Scientist: The binder covers a patch of acetaldehyde dehydrogenase made of helices, loops and a little strand, where hydrophobic side chains lie beside charged ones.

The target sequence is: MIRFSEAARQIVERIRESLPEPLVMVIGSGCCEGPVPQLYPASGVPVKGVQVYEEDGLAVYFHEPFRPQPGFHYVIDLEKDVINDTFSLESRYDCQFVLRSSHMIER

The starting minibinder, 78 residues long, is: PLDLYFILIILYNLFKNRPDFSVDEAKDIYKKYKGDDVDDDEIDEIIKRIKKLAKNGDGREFIKLLRKVKRKLRKKKQ

How do they meet?

Colleague: The structures and binding effects here all come from a structure prediction model, not from laboratory measurement. The binder's first helix lies across target residues including Ile15, Pro41, Gly44, Leu89 and Arg92. Its fourth helix reaches the target's Asp85, Phe87, Arg92 and Asp94. Each step makes one or more swaps in the template, the best design so far.

Scientist: What does N13L do?

Colleague: Computed binding goes up. In the binder's first helix, Asn13 only grazes target Gly44, whereas leucine rests against both Gly44 and Tyr40. A nonpolar side chain probably suits that aromatic neighbour better than an amide does. Leu13 joins the template.

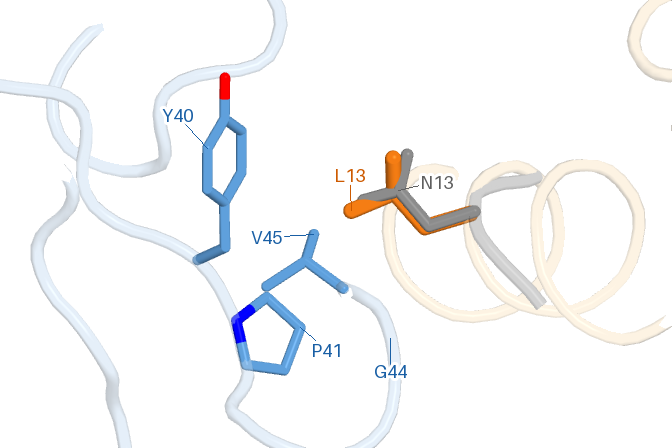
N13L is shown near target Tyr40 and Gly44, with the old side chain gray, the new one orange and target residues blue. In every panel, a dashed line is a polar contact in that particular model; the text goes by what most predictions agree on, which may be fewer bonds.

Scientist: And N17A+Y33L?

Colleague: Computed binding goes down sharply. In the template, binder Asn17 hydrogen-bonds to the backbone of target Gly44 and touches Pro46, while Tyr33, in the binder's second helix, meets target Pro20 and hydrogen-bonds to Glu21. Neither new side chain can form such bonds, but the variant has no reliable placement, and neither swap can be blamed alone.

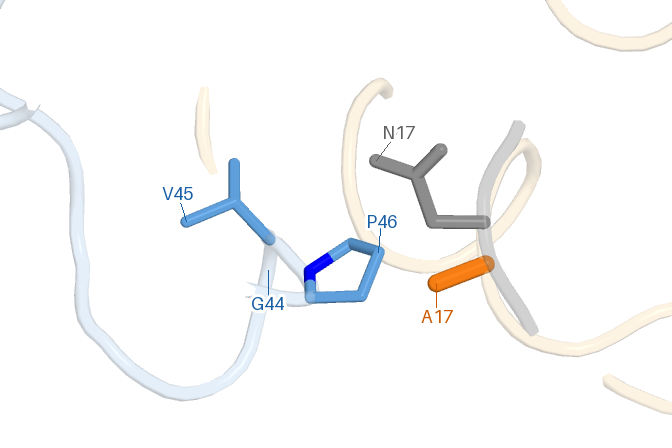
N17A is overlaid on the template's pose beside target Gly44, Val45 and Pro46.

Scientist: How does I9M fare?

Colleague: It takes computed binding down. Ile9, in the binder's first helix, sits against target Leu89. Methionine keeps that contact and adds target Phe87, so the contacts don't explain the loss. The template retains isoleucine.

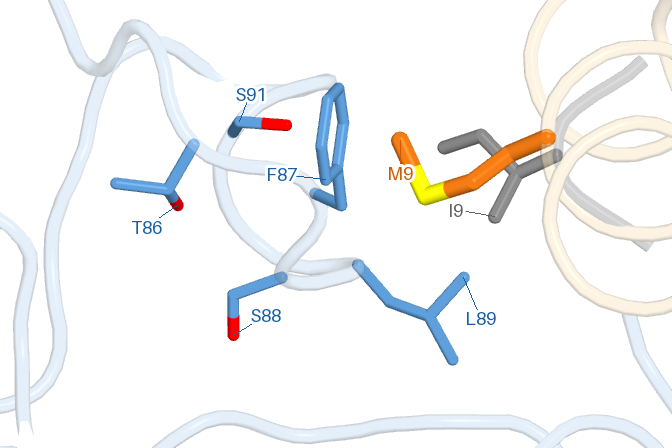
I9M appears with target Phe87, Leu89 and Ser91.

Scientist: What about P1Y+L13G?

Colleague: Computed binding goes far down, and the model cannot settle on a bound arrangement. Binder Pro1 has no stable contact to lose, but glycine removes the side chain that covers target Tyr40 and Gly44. Glycine also tends to destabilize helices, making it the likelier cause, though this step doesn't isolate it.

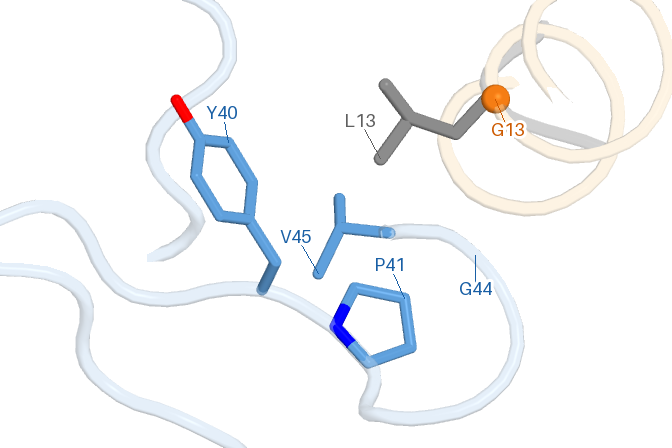
L13G is laid onto the template's pose near target Tyr40 and Gly44.

Scientist: What happens with Y5T?

Colleague: That single swap sends computed binding steeply down. Tyr5, in the binder's first helix, hydrogen-bonds to target Ser91 and lies against Ser91 and Arg92. With threonine, no dependable complex emerges. Threonine has a hydroxyl too, so the loss suggests that the ring's reach and broad surface matter.

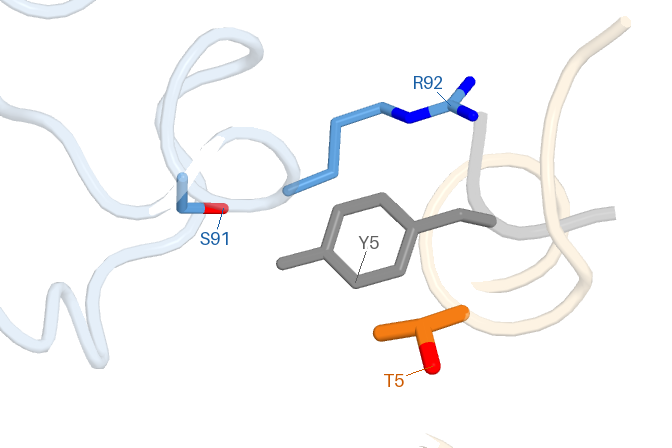
Y5T is shown beside target Ser91 and Arg92.

Scientist: And the pair I9V+L13V?

Colleague: Computed binding goes down. Binder Val9 still meets target Leu89, but Val13 keeps only target Gly44 and loses Tyr40. Elsewhere, binder Leu66 gains contact with target Phe87, and binder Tyr5 stops resting on target Ser91. Valine may be too short at position 13, although either swap could contribute.

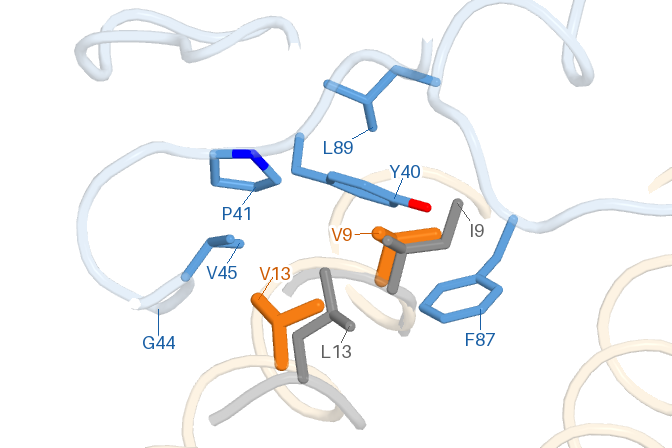
I9V+L13V appears with target Tyr40, Gly44, Phe87 and Leu89.

Scientist: Where does L13A+L66G lead?

Colleague: Computed binding drops a long way. Binder Ala13 also reaches target Gly44 but misses Tyr40. In the binder's fourth helix, Leu66 brushes target Thr86 and Phe87, while glycine makes no lasting contact. Lost surface coverage and a less stable helix are both plausible causes.

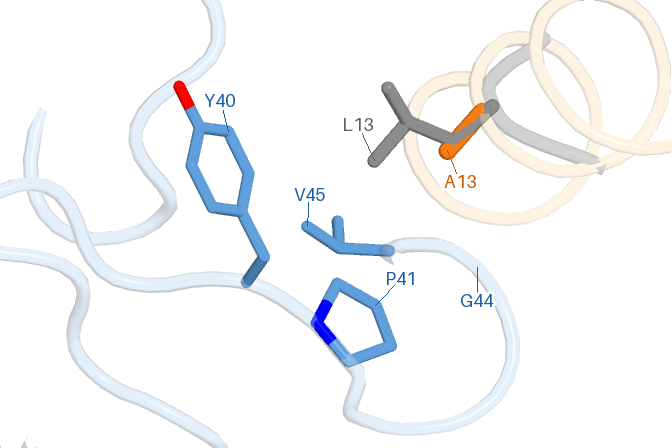
L13A is shown near target Tyr40, Pro41 and Gly44.

Scientist: What comes of L66V+K70S?

Colleague: Computed binding goes down heavily, with no trustworthy placement of the binder. Its Leu66 has only those light contacts, but its Lys70 hydrogen-bonds to the backbone of target Ser91, lies along Arg92 and forms a salt bridge with Asp94. Serine lacks both the length and the charge, which may explain much of the pair's effect.

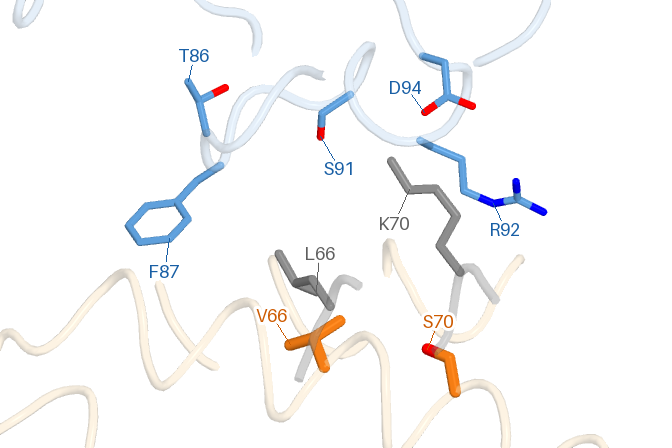
L66V+K70S is overlaid on the template's pose with target Phe87, Ser91, Arg92 and Asp94.

Scientist: How about L13E+R74K?

Colleague: This step brings computed binding far down, and the bound position becomes uncertain. Glutamate puts a charge where binder Leu13 meets target Tyr40 and Gly44, which could be costly to bury. Binder Arg74 pairs with target Asp94 in the template, and lysine preserves the charge but not the geometry. The two effects can't be separated.

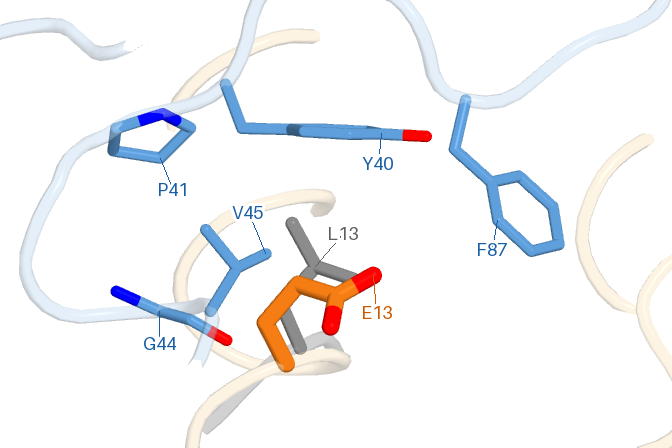
L13E is laid onto the template's pose near target Tyr40, Gly44 and Phe87.

Scientist: What does R67H change?

Colleague: Computed binding stays about level. Arg67, in the binder's fourth helix, forms a salt bridge with target Asp85, while histidine merely skims target Ile83, Asn84 and Asp85. That bridge seems dispensable, perhaps because water competes for both charges. With no gain, the template keeps arginine.

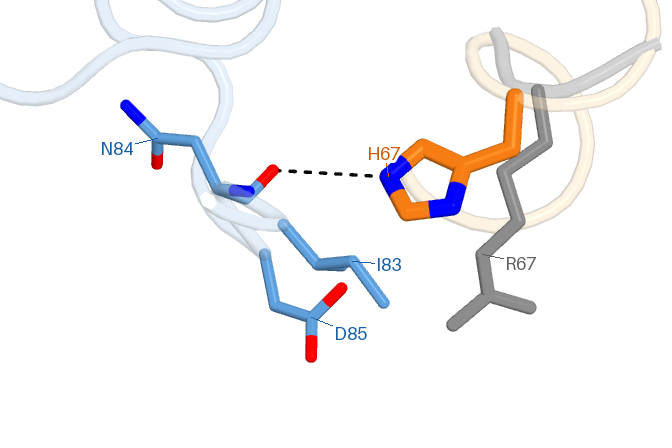
R67H appears beside target Ile83, Asn84 and Asp85.

Scientist: And F6W+K70R?

Colleague: There is little change in computed binding. Like binder Phe6, tryptophan nestles among target Ile15, Ser18, Leu89, Arg92 and Tyr93, and it adds a hydrogen bond to the Leu89 backbone. Binder Arg70 trades the backbone bond to target Ser91 for one to Asn84, and pairs with Asp85 as well as Asp94. Binder Ile63 also picks up target Thr86. These extra contacts bring no clear advantage, and neither swap is kept.

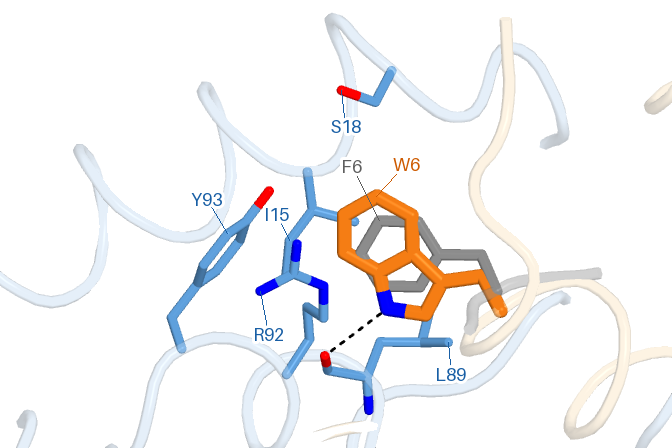
F6W is shown among target Ile15, Ser18, Leu89, Arg92 and Tyr93.

Scientist: What about K70R alone?

Colleague: Computed binding again holds roughly steady. The arginine keeps target Arg92 and Asp94 as partners, gains a salt bridge to Asp85 and loses the Ser91 backbone bond. Either long, positive side chain appears to serve, which also suggests that F6W is close to neutral. Lys70 stays in the template.

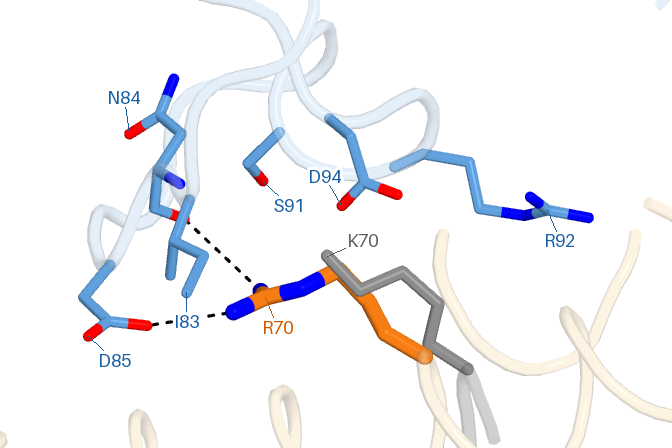
K70R appears with target Asp85, Ser91, Arg92 and Asp94.

Scientist: How does Y5Q+R67Y turn out?

Colleague: Computed binding falls steeply, and no convincing complex is predicted. The swaps remove the binder's ring against target Ser91 and Arg92, and its charge opposite target Asp85. Since R67H is tolerated and Y5T is not, losing binder Tyr5 is the more probable cause.

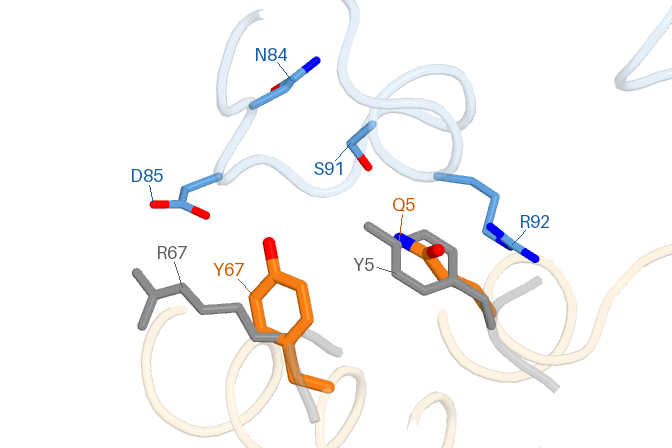
Y5Q+R67Y is overlaid on the template's pose near target Asp85, Ser91 and Arg92.

Scientist: What follows from P1S+R18Y?

Colleague: Computed binding goes up, and both swaps enter the template. Neither proline nor serine at binder position 1 holds a contact. In the loop after the binder's first helix, Arg18 has no regular partner either, but tyrosine settles against target Gly44. Binder Ile63 also gains target Thr86. A flat ring can lie well over glycine's exposed backbone, so tyrosine plausibly helps, though it isn't tested alone.

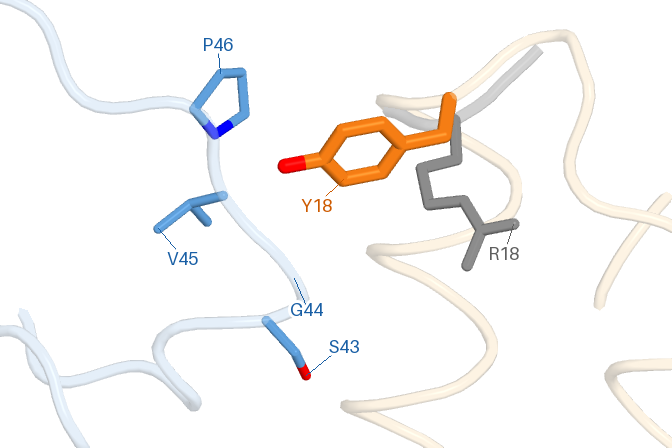
R18Y is shown beside target Ser43, Gly44, Val45 and Pro46.

Scientist: And I10T+L14R, in the first helix?

Colleague: The pair moves computed binding up and is carried forward. Binder Thr10 touches target Pro41, as isoleucine does. Binder Leu14 hardly reaches target Ser43 and Gly44, whereas arginine lies against both and hydrogen-bonds to the Ser43 backbone. Elsewhere, binder Leu2 gains target Pro20, and binder Asp3 and Tyr18 bond to the backbones of target Ser18 and Val45, respectively. Arginine's reach and hydrogen-bond donors seem suited to this spot, but the credit belongs to the pair.

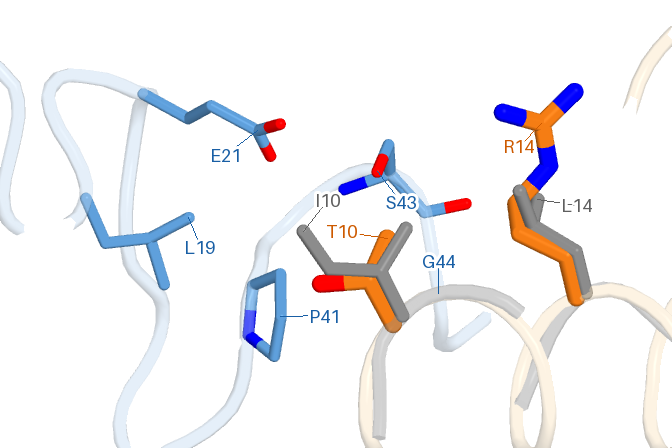
I10T+L14R appears with target Pro41, Ser43 and Gly44.

Scientist: What is the effect of I9K+Y33V?

Colleague: Computed binding goes down. Binder Lys9 gives up target Leu89 for Phe87 and hydrogen-bonds to Ser91 and the backbones of Thr86, Phe87 and Ser88. Binder Val33 loses tyrosine's faint contact with target Glu21. Meanwhile, binder Leu13 loses target Tyr40, and binder Arg14 loses its bond to target Ser43 and its contact with Gly44. The new bonds may come at the expense of the fit farther along the helix.

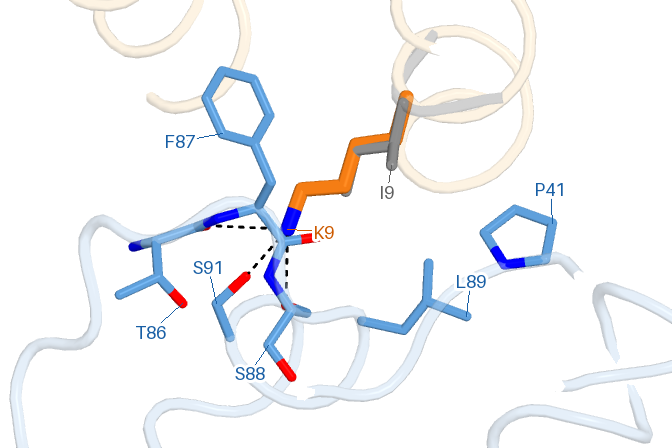
I9K is shown near target Thr86, Phe87, Ser88, Leu89 and Ser91.

Scientist: How about N17D+L66T?

Colleague: Computed binding goes down by a wide margin. Binder Asp17 still touches target Pro46 but loses the Gly44 backbone bond, possibly because aspartate lacks asparagine's hydrogen-bond donor. Binder Thr66 loses leucine's light touch on target Thr86, and binder Ile63 loses Thr86 too. Binder Arg14 gains a bond to target Ser43 but comes away from Gly44. Either swap may share the blame.

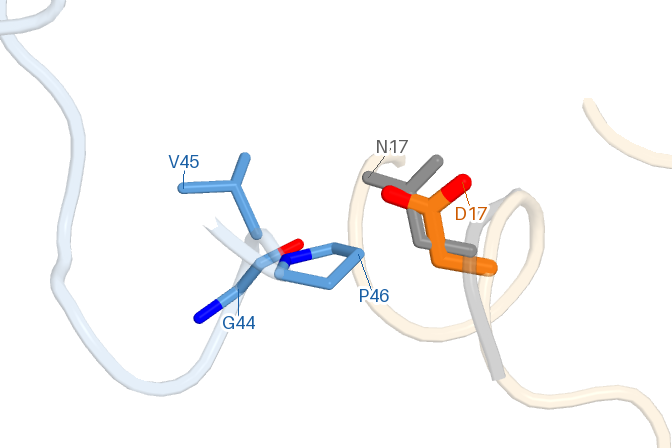
N17D appears beside target Gly44, Val45 and Pro46.

Scientist: And N17I+K70D?

Colleague: This step also sends computed binding far down. Binder Ile17 retains target Pro46, but its side chain cannot hydrogen-bond to Gly44. Binder Asp70 forms a salt bridge with target Arg92, yet sits near the negative Asp94, lysine's former partner. Binder Arg74 ends up near the like-charged target Arg92, and the binder loses its Tyr18 bond to target Val45, its Arg67 bridge to Asp85 and its Leu73 contact with Arg92. Repulsion and lost bonds probably both count.

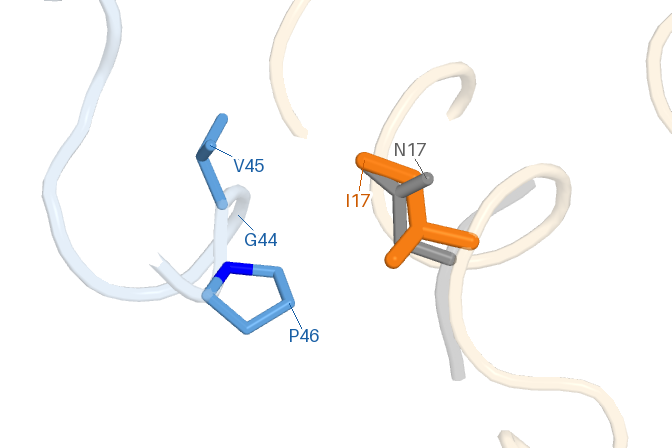
N17I is shown with target Gly44, Val45 and Pro46.

Scientist: What does Y12F+Y33H do?

Colleague: Computed binding is essentially unchanged, so the template stands. Binder Phe12 rests on target Phe87 as tyrosine does, suggesting that the hydroxyl is unnecessary. Binder His33 drops the marginal contact with target Glu21, and binder Ile63 loses target Thr86, at no evident net cost.

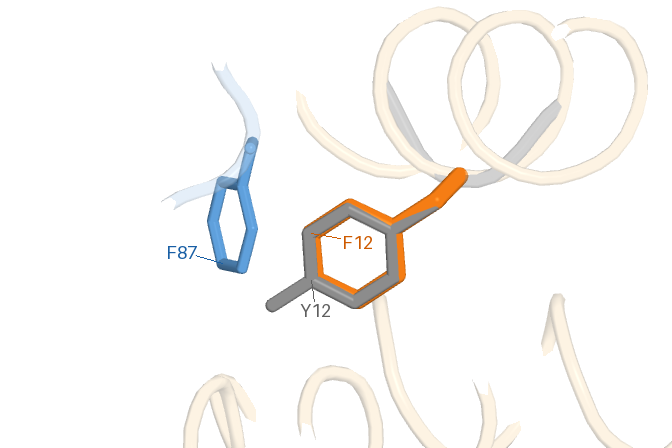
Y12F appears beside target Phe87.

Scientist: Which design comes out best overall?

Colleague: The one carrying P1S+I10T+N13L+L14R+R18Y. Its computed binding is far above the starting design's, and its interface is predicted with confidence.

Its sequence is: SLDLYFILITLYLRFKNYPDFSVDEAKDIYKKYKGDDVDDDEIDEIIKRIKKLAKNGDGREFIKLLRKVKRKLRKKKQ

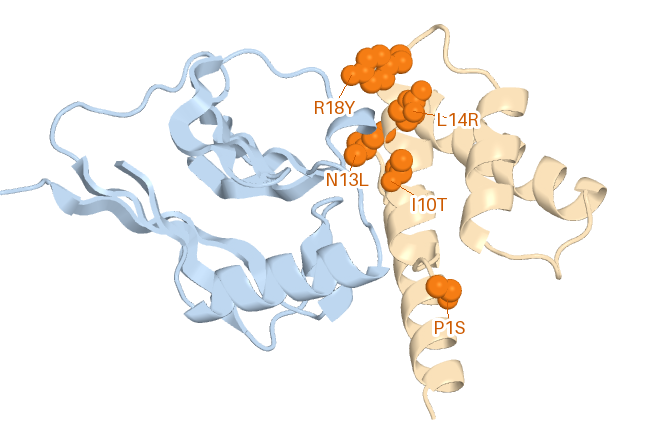
The whole final complex shows the target in pale blue and the binder in pale orange, with side chains that differ from the start as orange spheres.

Scientist: So what does this target want from a binder?

Colleague: The predictions favor a first helix with aromatic and nonpolar side chains: binder Tyr5 against target Ser91 and Arg92, phenylalanine or tryptophan at position 6 among target Ile15, Leu89 and Tyr93, Ile9 on target Leu89, a ring at position 12 on target Phe87, and Leu13 reaching target Tyr40.

They also favor covering the target's backbone from Ser43 to Pro46 with side chains that both lie against it and hydrogen-bond to it, as binder Arg14, Asn17 and Tyr18 do. On the fourth helix, they favor lysine or arginine at binder position 70, facing target Asp94, while position 67 can do without its salt bridge.

The predictions argue against giving up the binder's Tyr5 or putting methionine at position 9. With less certainty, because the swaps come in pairs, they also disfavor small or charged residues at 13, losing the amide at 17, shrinking Leu66, and short or acidic residues at 70. Extra contacts alone do not reliably raise computed binding, so the designs they favor add coverage while preserving the existing fit.